# Single mutations in a minibinder against a bacterial cytoplasmic protein

A phenylalanine sits among the strand residues of the site studied here, with leucines and a tyrosine for company and a helix rich in glutamate nearby. The target is a bacterial cytoplasmic protein, possibly a single domain of it, and the binder is a 64-residue minibinder. All structures and binding outcomes described here come from prediction, and none has been measured.

Target sequence: MNNPDLAKISDLKVDQKNLYREEVITDMKFATIRQLIPVLPDGQRDDRRNILFFGHTQIVTPGGALPLQFEIDAKSLKQAMDLFPEAVKKAFEELVEEMKEAQRRSESRIVVPGTPPGGKIVMP

Starting binder: SVIIEFYELQIGGSELVLKELAKKIKETKSPPAKAYWIRQYREELQNYKNYKEALAEQERREAQ

Predicted complex (target, then binder):
């Protein structure tokens, strides 16, 4: 393909019906919440669409830090913060069940993401 | 080598994350939430490819 990305750039159009203002809120410790606020093309909030919340955290395990991502079923940031611990627990339990299922299937070994125990931050 | 082990660990972790994101894409019914998970999947797929390339380059360097 010769210069296909350049030829296609002029055809790019922003999808003005799916615009969100994305805000990242963190407690600088363990919680990160992405809040997706729907907006109209002029930047005002689109009240017809729901605000979405997604959480991100890491859990320290003997094998290292385990990243978790999940949707939080909330109507406000405060509610998202209140629900965050239970959402983490649910996401962790689901991940553990997926690892157990993979072992039972005898599929190609799936290496659980492992970083050095104890939160080591020195890379090899 | 420690460098190869580092890349192998990152690749294994990325495979797990991709598997979980693929599951979230299948299970999520809300179109905007599904689109969010698809975006996360695309970003992680690029990380995966980058680590695979880095591993191959390091193996070539150490094999002489």
């Amino acid at each position: 393909m010769n210069n296909p990305d350049l030829a296609k750039i002029s055809d790019l159009k922003v999808d003005q019906k799916n615009l969100y203002r994305e805000e990242v809120i963190t407690d600088m410790k363990f919680a990160t919440i992405r809040q997706l606020i729907p907006v109209l093309p002029d930047g005002q909030r689109d009240d017809r669409r729901n605000i979405l919340f997604f959480g991100h955290t890491q859990i320290v395990t003997p094998g290292g830090a385990l990243p978790l991502q999940f949707e939080i079923d909330a109507k406000s940031l405060k509610q998202a913060m209140d629900l965050f611990p239970e959402a983490v627990k649910k996401a962790f339990e689901e991940l553990v069940e997926e690892m157990k299922e993979a072992q039972r299937r005898s599929e190609s070994r799936i290496v659980v993401p492992g970083t050095p125990p104890g939160g080591k931050i020195v890379m090899p | 080598s420690v460098i190869i082990e580092f890349y192998e660990l990152q690749i294994g972790g990325s495979e797990l994350v991709l598997k979980e994101l693929a599951k979230k894409i299948k299970e999520t019914k809300s179109p905007p939430a599904k689109a969010y998970w698809i975006r996360q999947y695309r970003e992680e797929l690029q990380n995966y490819k980058n680590y695979k390339e880095a591993l191959a380059e390091q193996e070539r360097r150490e094999a002489q």

In the starting model, helix 2 of the binder lies against the target's strands. Binder residues Tyr36 and Trp37 both touch that phenylalanine, Phe54, with Pro32 and Arg39 making contacts alongside. Helix 1 of the binder presents Leu16, Lys19, Glu20 and Lys23 to the target helix that carries Leu95 and Glu98. Each trial makes one mutation in the current lead, the best design up to that point.

## p.Leu16Ile

Introduced into the binder, p.Leu16Ile gives a predicted affinity that is essentially conserved. Leu16, in helix 1, rests on the target's Leu95 and Pro113, whereas isoleucine finds no stable partner. The pose shifts, and binder Lys19 loses contact with target Ile110. These losses do not explain the even result, though the position does remain hydrophobic. The starting design stays the current lead.

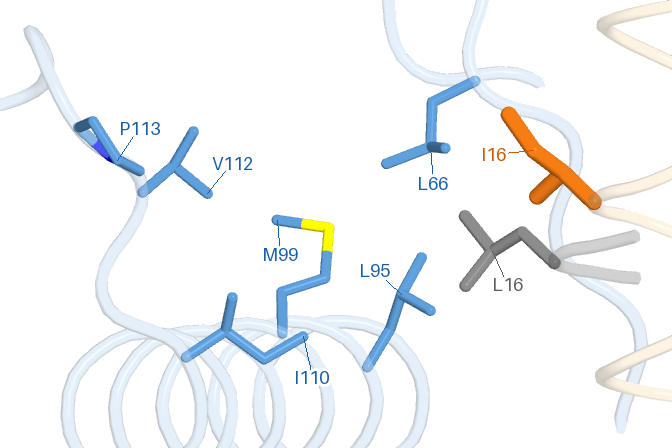
The p.Leu16Ile mutation, with the old side chain in gray, the new one in orange and target residues, including Leu95, Met99, Ile110 and Pro113, in blue. Here and below, any dashes link polar atoms that lie close in one sampled model; only those that persist from model to model count as bonds in the text.

## p.Ile3Val

The binder bearing p.Ile3Val is predicted to hold the target better than the current lead. Position 3 lies near the start of helix 1, and neither isoleucine nor the smaller valine keeps a contact with the target. The pose shifts and binder Lys19 again leaves target Ile110, so the contacts offer no reason for the gain. The mutation is carried forward.

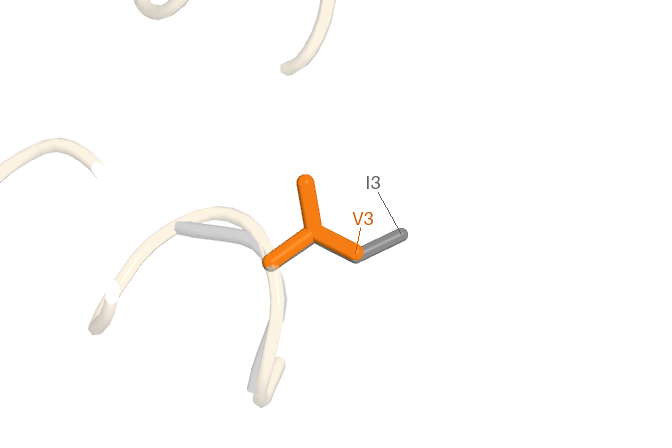
The p.Ile3Val mutation, with the old binder laid onto the new pose and no target residue near enough to draw.

## p.Leu16Lys

In comparison to the current lead, the binder carrying p.Leu16Lys shows a large loss of predicted affinity. Leu16 lies against target Leu95 in the lead, while the lysine variant cannot be placed on the target with confidence. Since isoleucine was tolerated, the likely problem is a charged group in a nonpolar patch, where it would shed water without compensation. Leu16 is retained.

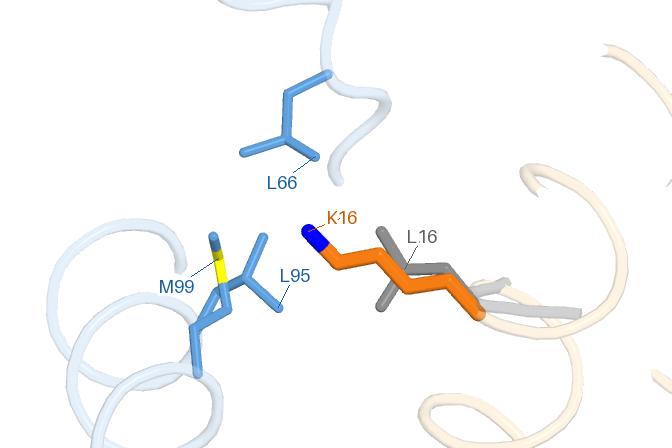
The p.Leu16Lys variant laid onto the earlier design's pose, beside target Leu66, Leu95 and Met99.

## p.Arg39Ser

With p.Arg39Ser in the binder, predicted affinity is severely compromised. Arg39, in helix 2, forms a salt bridge with the target's Glu22, despite lying close to the like charge of target Arg34. Serine is short and neutral, and the variant has no reliable binding pose. Loss of the salt bridge is a plausible cause, and the mutation is discarded.

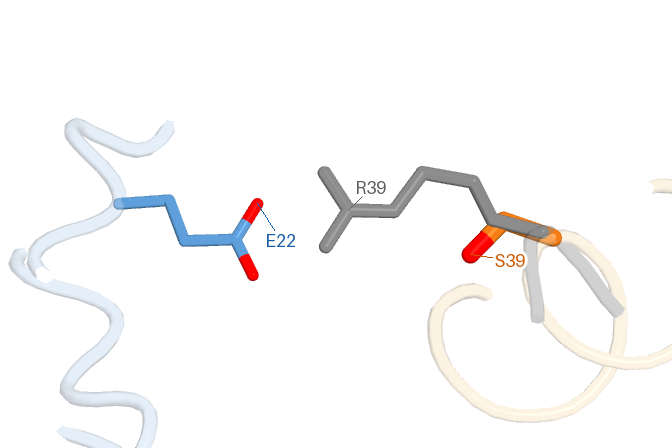
The p.Arg39Ser mutation beside target Glu22.

## p.Tyr36Trp

The binder bearing p.Tyr36Trp is expected to bind less well than the current lead. Tyr36, in helix 2, nestles against the target's Arg34, Leu36 and Phe54. Tryptophan keeps these partners and also reaches target Glu22, while the pose shifts and binder Glu20 comes to rest on target Glu98. The added contacts bring no benefit, perhaps because the larger ring displaces the binder from a better fit. Tyr36 stays.

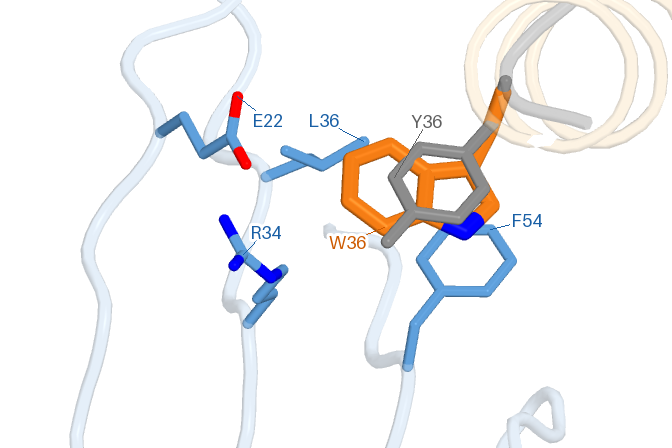
The p.Tyr36Trp mutation among target Glu22, Arg34, Leu36 and Phe54.

## p.Ala33Met

Relative to the current lead, the binder carrying p.Ala33Met shows a steep drop in computed affinity. Ala33, in helix 2, only grazes the target's Leu52, Phe54 and Glu71, and with methionine there the complex is no longer modelled with confidence. A light contact need not mean spare room: the methyl group probably occupies a gap too tight for a long side chain. Alanine is kept.

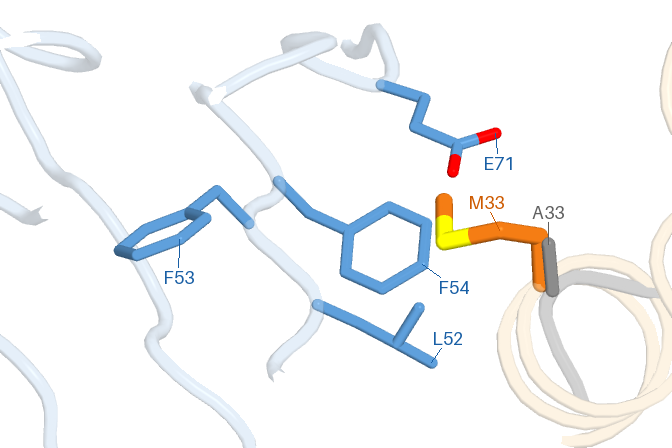
The p.Ala33Met variant laid onto the earlier design's pose, with target Leu52, Phe53, Phe54 and Glu71.

## p.Trp37Phe

Introduced into the binder, p.Trp37Phe gives a predicted affinity that is reduced. Trp37, in helix 2, spreads across the target's Phe54, Gln69, Phe70 and Glu71, whereas the phenylalanine variant has no dependable pose. An aromatic ring alone appears insufficient, and the broader indole may be needed to cover this stretch of the strands. The current lead is unchanged.

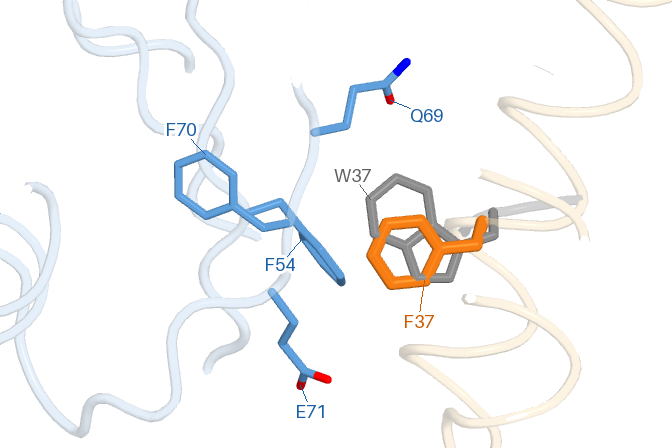
The p.Trp37Phe mutation against target Phe54, Gln69, Phe70 and Glu71.

## p.Arg39Tyr

The binder bearing p.Arg39Tyr is predicted to bind far worse than the current lead. The salt bridge from binder Arg39 to target Glu22 is no longer possible, and no trustworthy pose emerges. Tyrosine offers bulk and a hydroxyl group but no positive charge, which suggests that serine's small size was not its only shortcoming. Arg39 is retained.

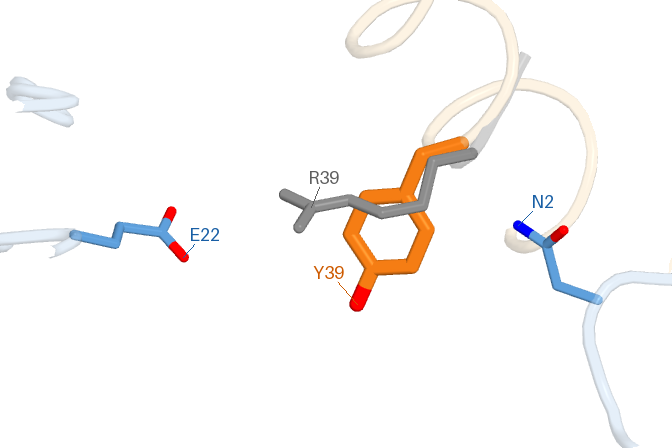
The p.Arg39Tyr mutation with target Asn2 and Glu22.

## p.Lys19Arg

In comparison to the current lead, the binder carrying p.Lys19Arg shows a gain in predicted affinity. In the lead, Lys19 of helix 1 leans on target Pro113. Arginine instead brushes target Glu98, and the pose shifts. Its broad, positively charged guanidinium group may suit this acidic neighbor, although so light a contact explains the gain only tentatively. The variant becomes the current lead.

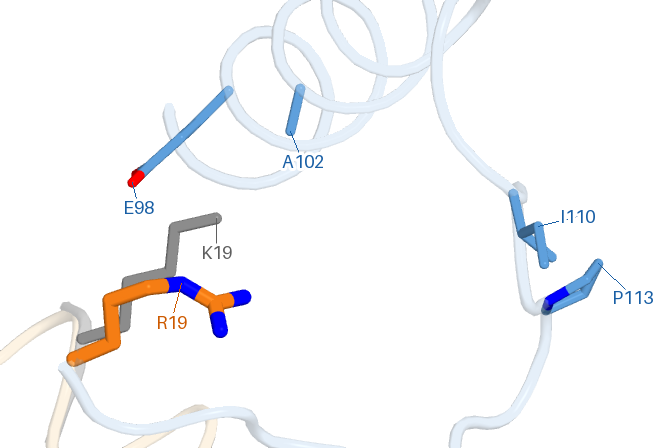
The p.Lys19Arg mutation near target Glu98, Ala102, Ile110 and Pro113.

## p.Arg39Lys

Once p.Arg39Lys is introduced into the binder, computed affinity is heavily compromised. Lysine preserves the charge with which Arg39 pairs with target Glu22, yet the variant cannot be positioned reliably. Charge alone therefore seems inadequate. The site may require arginine's greater reach, or its flat guanidinium group, which can hydrogen-bond to both oxygens of a carboxylate. The mutation is dropped.

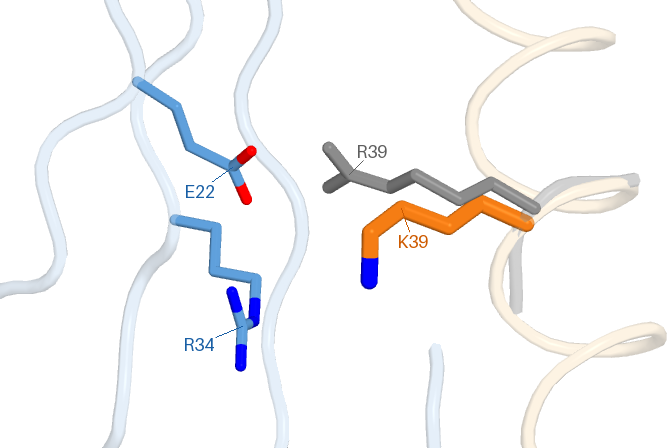
The p.Arg39Lys variant laid onto the earlier design's pose, with target Glu22 and Arg34.

## p.Leu21Val

The binder bearing p.Leu21Val is expected to hold the target much more weakly than the current lead. Leu21, in helix 1, makes only glancing contact with target Gln69, and the valine variant has no convincing pose. That contact hardly accounts for so large an effect. Valine is shorter and less favorable in a helix, so it may disturb the binder's own packing. Leu21 stays.

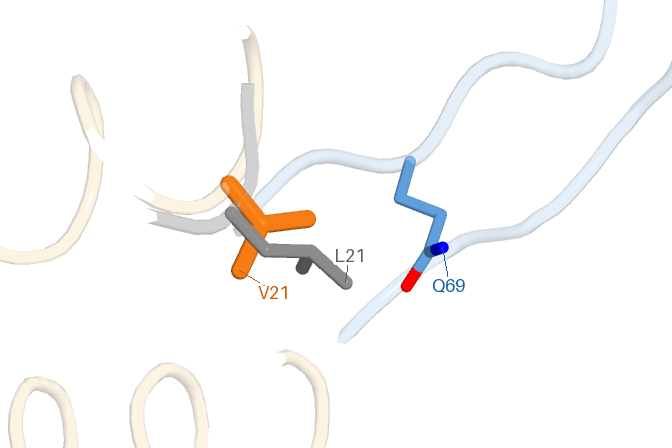
The p.Leu21Val mutation beside target Gln69.

## p.Ile11Val

Against the current lead, the binder carrying p.Ile11Val shows no appreciable change in predicted affinity. Neither side chain at this helix 1 position engages the target consistently. Removing a methylene group away from the main contacts appears harmless, but it brings no advantage and is not carried forward.

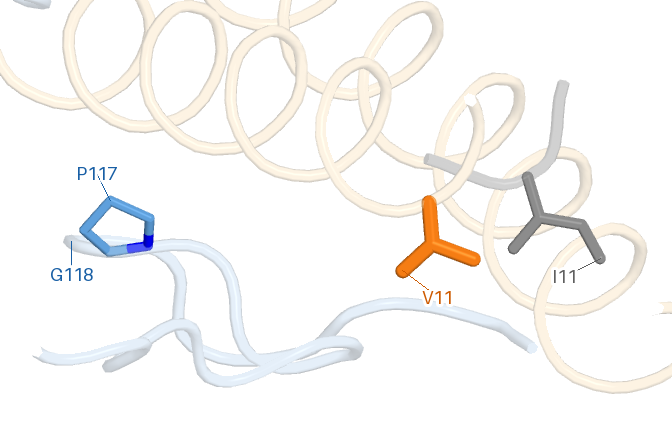
The p.Ile11Val mutation with target Pro117 and Gly118.

## p.Arg39Met

Introduced into the binder, p.Arg39Met gives a predicted affinity that is greatly diminished. Methionine is long and flexible like arginine but cannot form the salt bridge to target Glu22, and the pose is again uncertain. Taken with serine, tyrosine and lysine, this suggests that the position depends on the guanidinium group itself. Arg39 remains in the current lead.

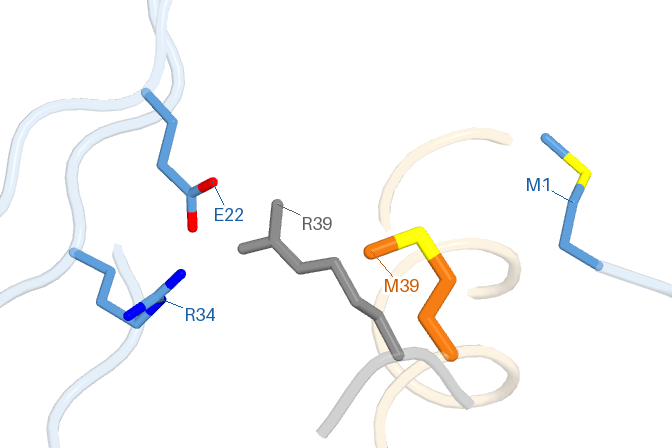
The p.Arg39Met mutation with target Met1, Glu22 and Arg34.

## p.Val2Ala

The binder bearing p.Val2Ala is modelled as binding better than the current lead. Position 2, at the start of helix 1, has no lasting target contact before or after the change, although the pose shifts. Alanine favors a helix more than valine does and could act indirectly, but the contacts leave the gain unexplained. The mutation is carried forward.

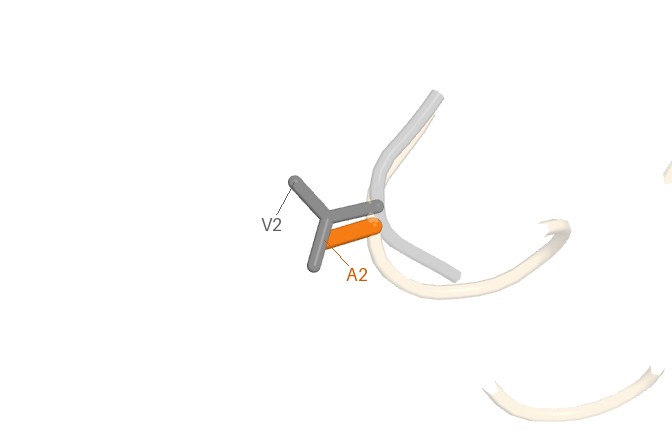
The p.Val2Ala mutation, with the old binder laid onto the new pose and no target residue within drawing range.

## p.Glu20Leu

In comparison to the current lead, the binder carrying p.Glu20Leu shows higher predicted affinity. Glu20, in helix 1, places its negative charge near the target's Glu94. Leucine instead settles against target Glu94, Leu95 and Glu98, and binder Leu16 gains a contact with Glu98. The mutation probably both removes a repulsion and covers nonpolar surface, including the carbon stems of the glutamates. This variant becomes the current lead.

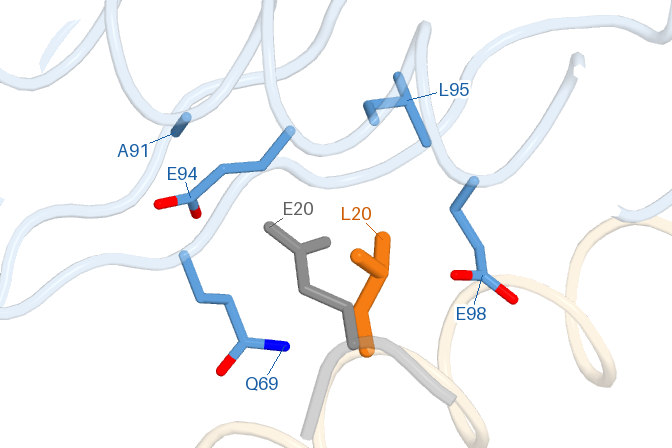
The p.Glu20Leu mutation facing target Gln69, Ala91, Glu94, Leu95 and Glu98.

## p.Pro32Gly

With p.Pro32Gly in the binder, predicted affinity is roughly conserved. Pro32, in helix 2, sits on the target's Tyr20 and Leu52. Glycine only skims these residues and target Asn18, but binder Ala33 now presses against target Phe54. That closer approach may offset the loss of the proline ring. The current lead keeps Pro32.

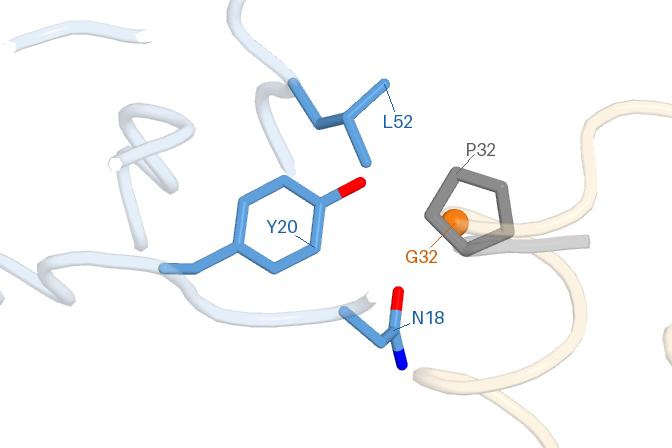
The p.Pro32Gly mutation near target Asn18, Tyr20 and Leu52.

## p.Phe6Lys

The binder bearing p.Phe6Lys is expected to bind about as well as the current lead. Phe6, in helix 1, touched target Met123 in the starting model but has no regular partner in the lead, and lysine finds none either. Binder Leu9 gains a contact with target Pro62, without evident benefit. The position seems to matter little to the interface, and the mutation is not adopted.

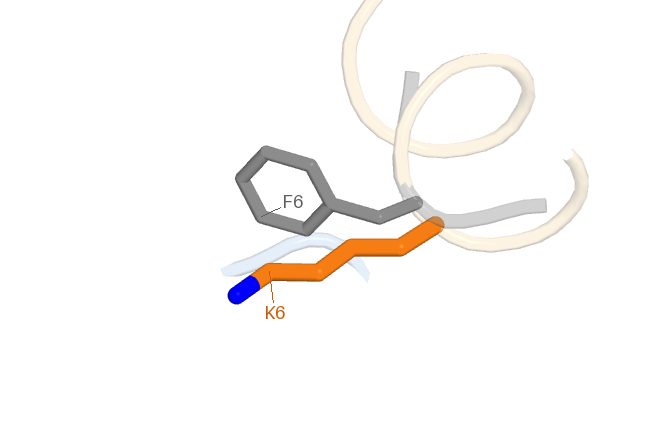
The p.Phe6Lys mutation, with no target residue close enough to draw.

## p.Thr28Ser

Compared with the current lead, the binder carrying p.Thr28Ser shows essentially the same computed affinity. Thr28 lies in the loop between helices 1 and 2, and neither it nor serine holds a contact with the target. Keeping the hydroxyl while dropping a methyl group is a mild change at such a position. Thr28 is retained.

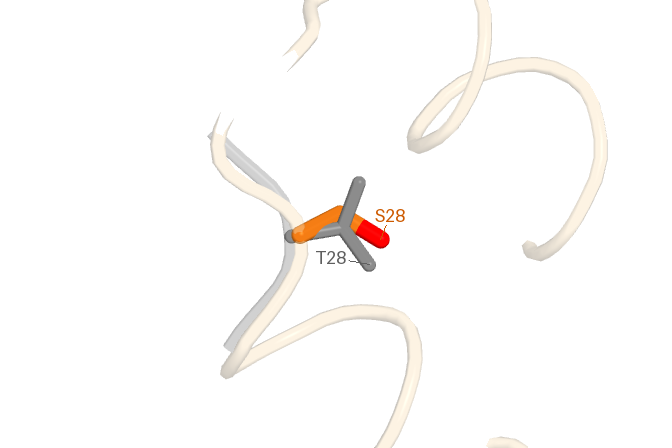
The p.Thr28Ser mutation, with no target residue near enough to show.

## The final design

The best design carries p.Val2Ala/p.Ile3Val/p.Lys19Arg/p.Glu20Leu. Its predicted binding is far better than that of the starting binder, and its interface is modelled with confidence.

Final binder: SAVIEFYELQIGGSELVLRLLAKKIKETKSPPAKAYWIRQYREELQNYKNYKEALAEQERREAQ

Helix 2 keeps the contacts of Pro32, Tyr36, Trp37 and Arg39, and its Gln40 hydrogen-bonds to target Gln69. On helix 1, Leu16 lies against target Leu95, Glu98 and Met99, with Leu20 beside it and Val17 on target Pro67. Binder Arg19 and Lys23 form salt bridges with target Glu98, although Arg19 also lies near the like charge of target Arg105. Binder Lys24 pairs with target Glu94.

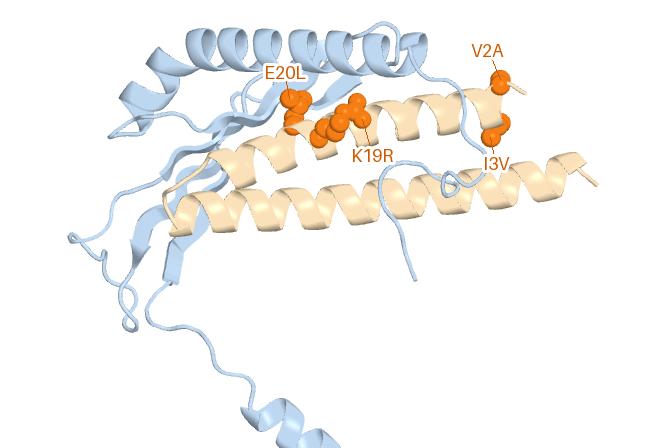
The final complex, with the target in pale blue, the binder in pale orange and side chains that differ from the start as orange spheres.

## What this target wants from a binder

On the target's strands, the predictions favor a closely fitted set of side chains. Binder position 39 calls for arginine opposite target Glu22, and even lysine is a poor substitute. Around target Phe54, they favor tyrosine at binder position 36, tryptophan at 37 and a small alanine at 33. Enlarging residue 33 or 36, or shrinking 37, lowers predicted affinity, whereas position 32 accepts glycine as well as proline.

On the target's helix, the predictions favor hydrophobic side chains at binder positions 16 and 20, over target Leu95. They are flanked by positive residues facing target Glu94 and Glu98, with arginine preferred to lysine at binder position 19. Lysine at 16 and glutamate at 20 are best avoided, as is shortening binder Leu21 to valine. Away from the main contacts, the changes tried at binder positions 6, 11 and 28 make little difference, while smaller residues at 2 and 3 are favored for reasons the contacts do not reveal.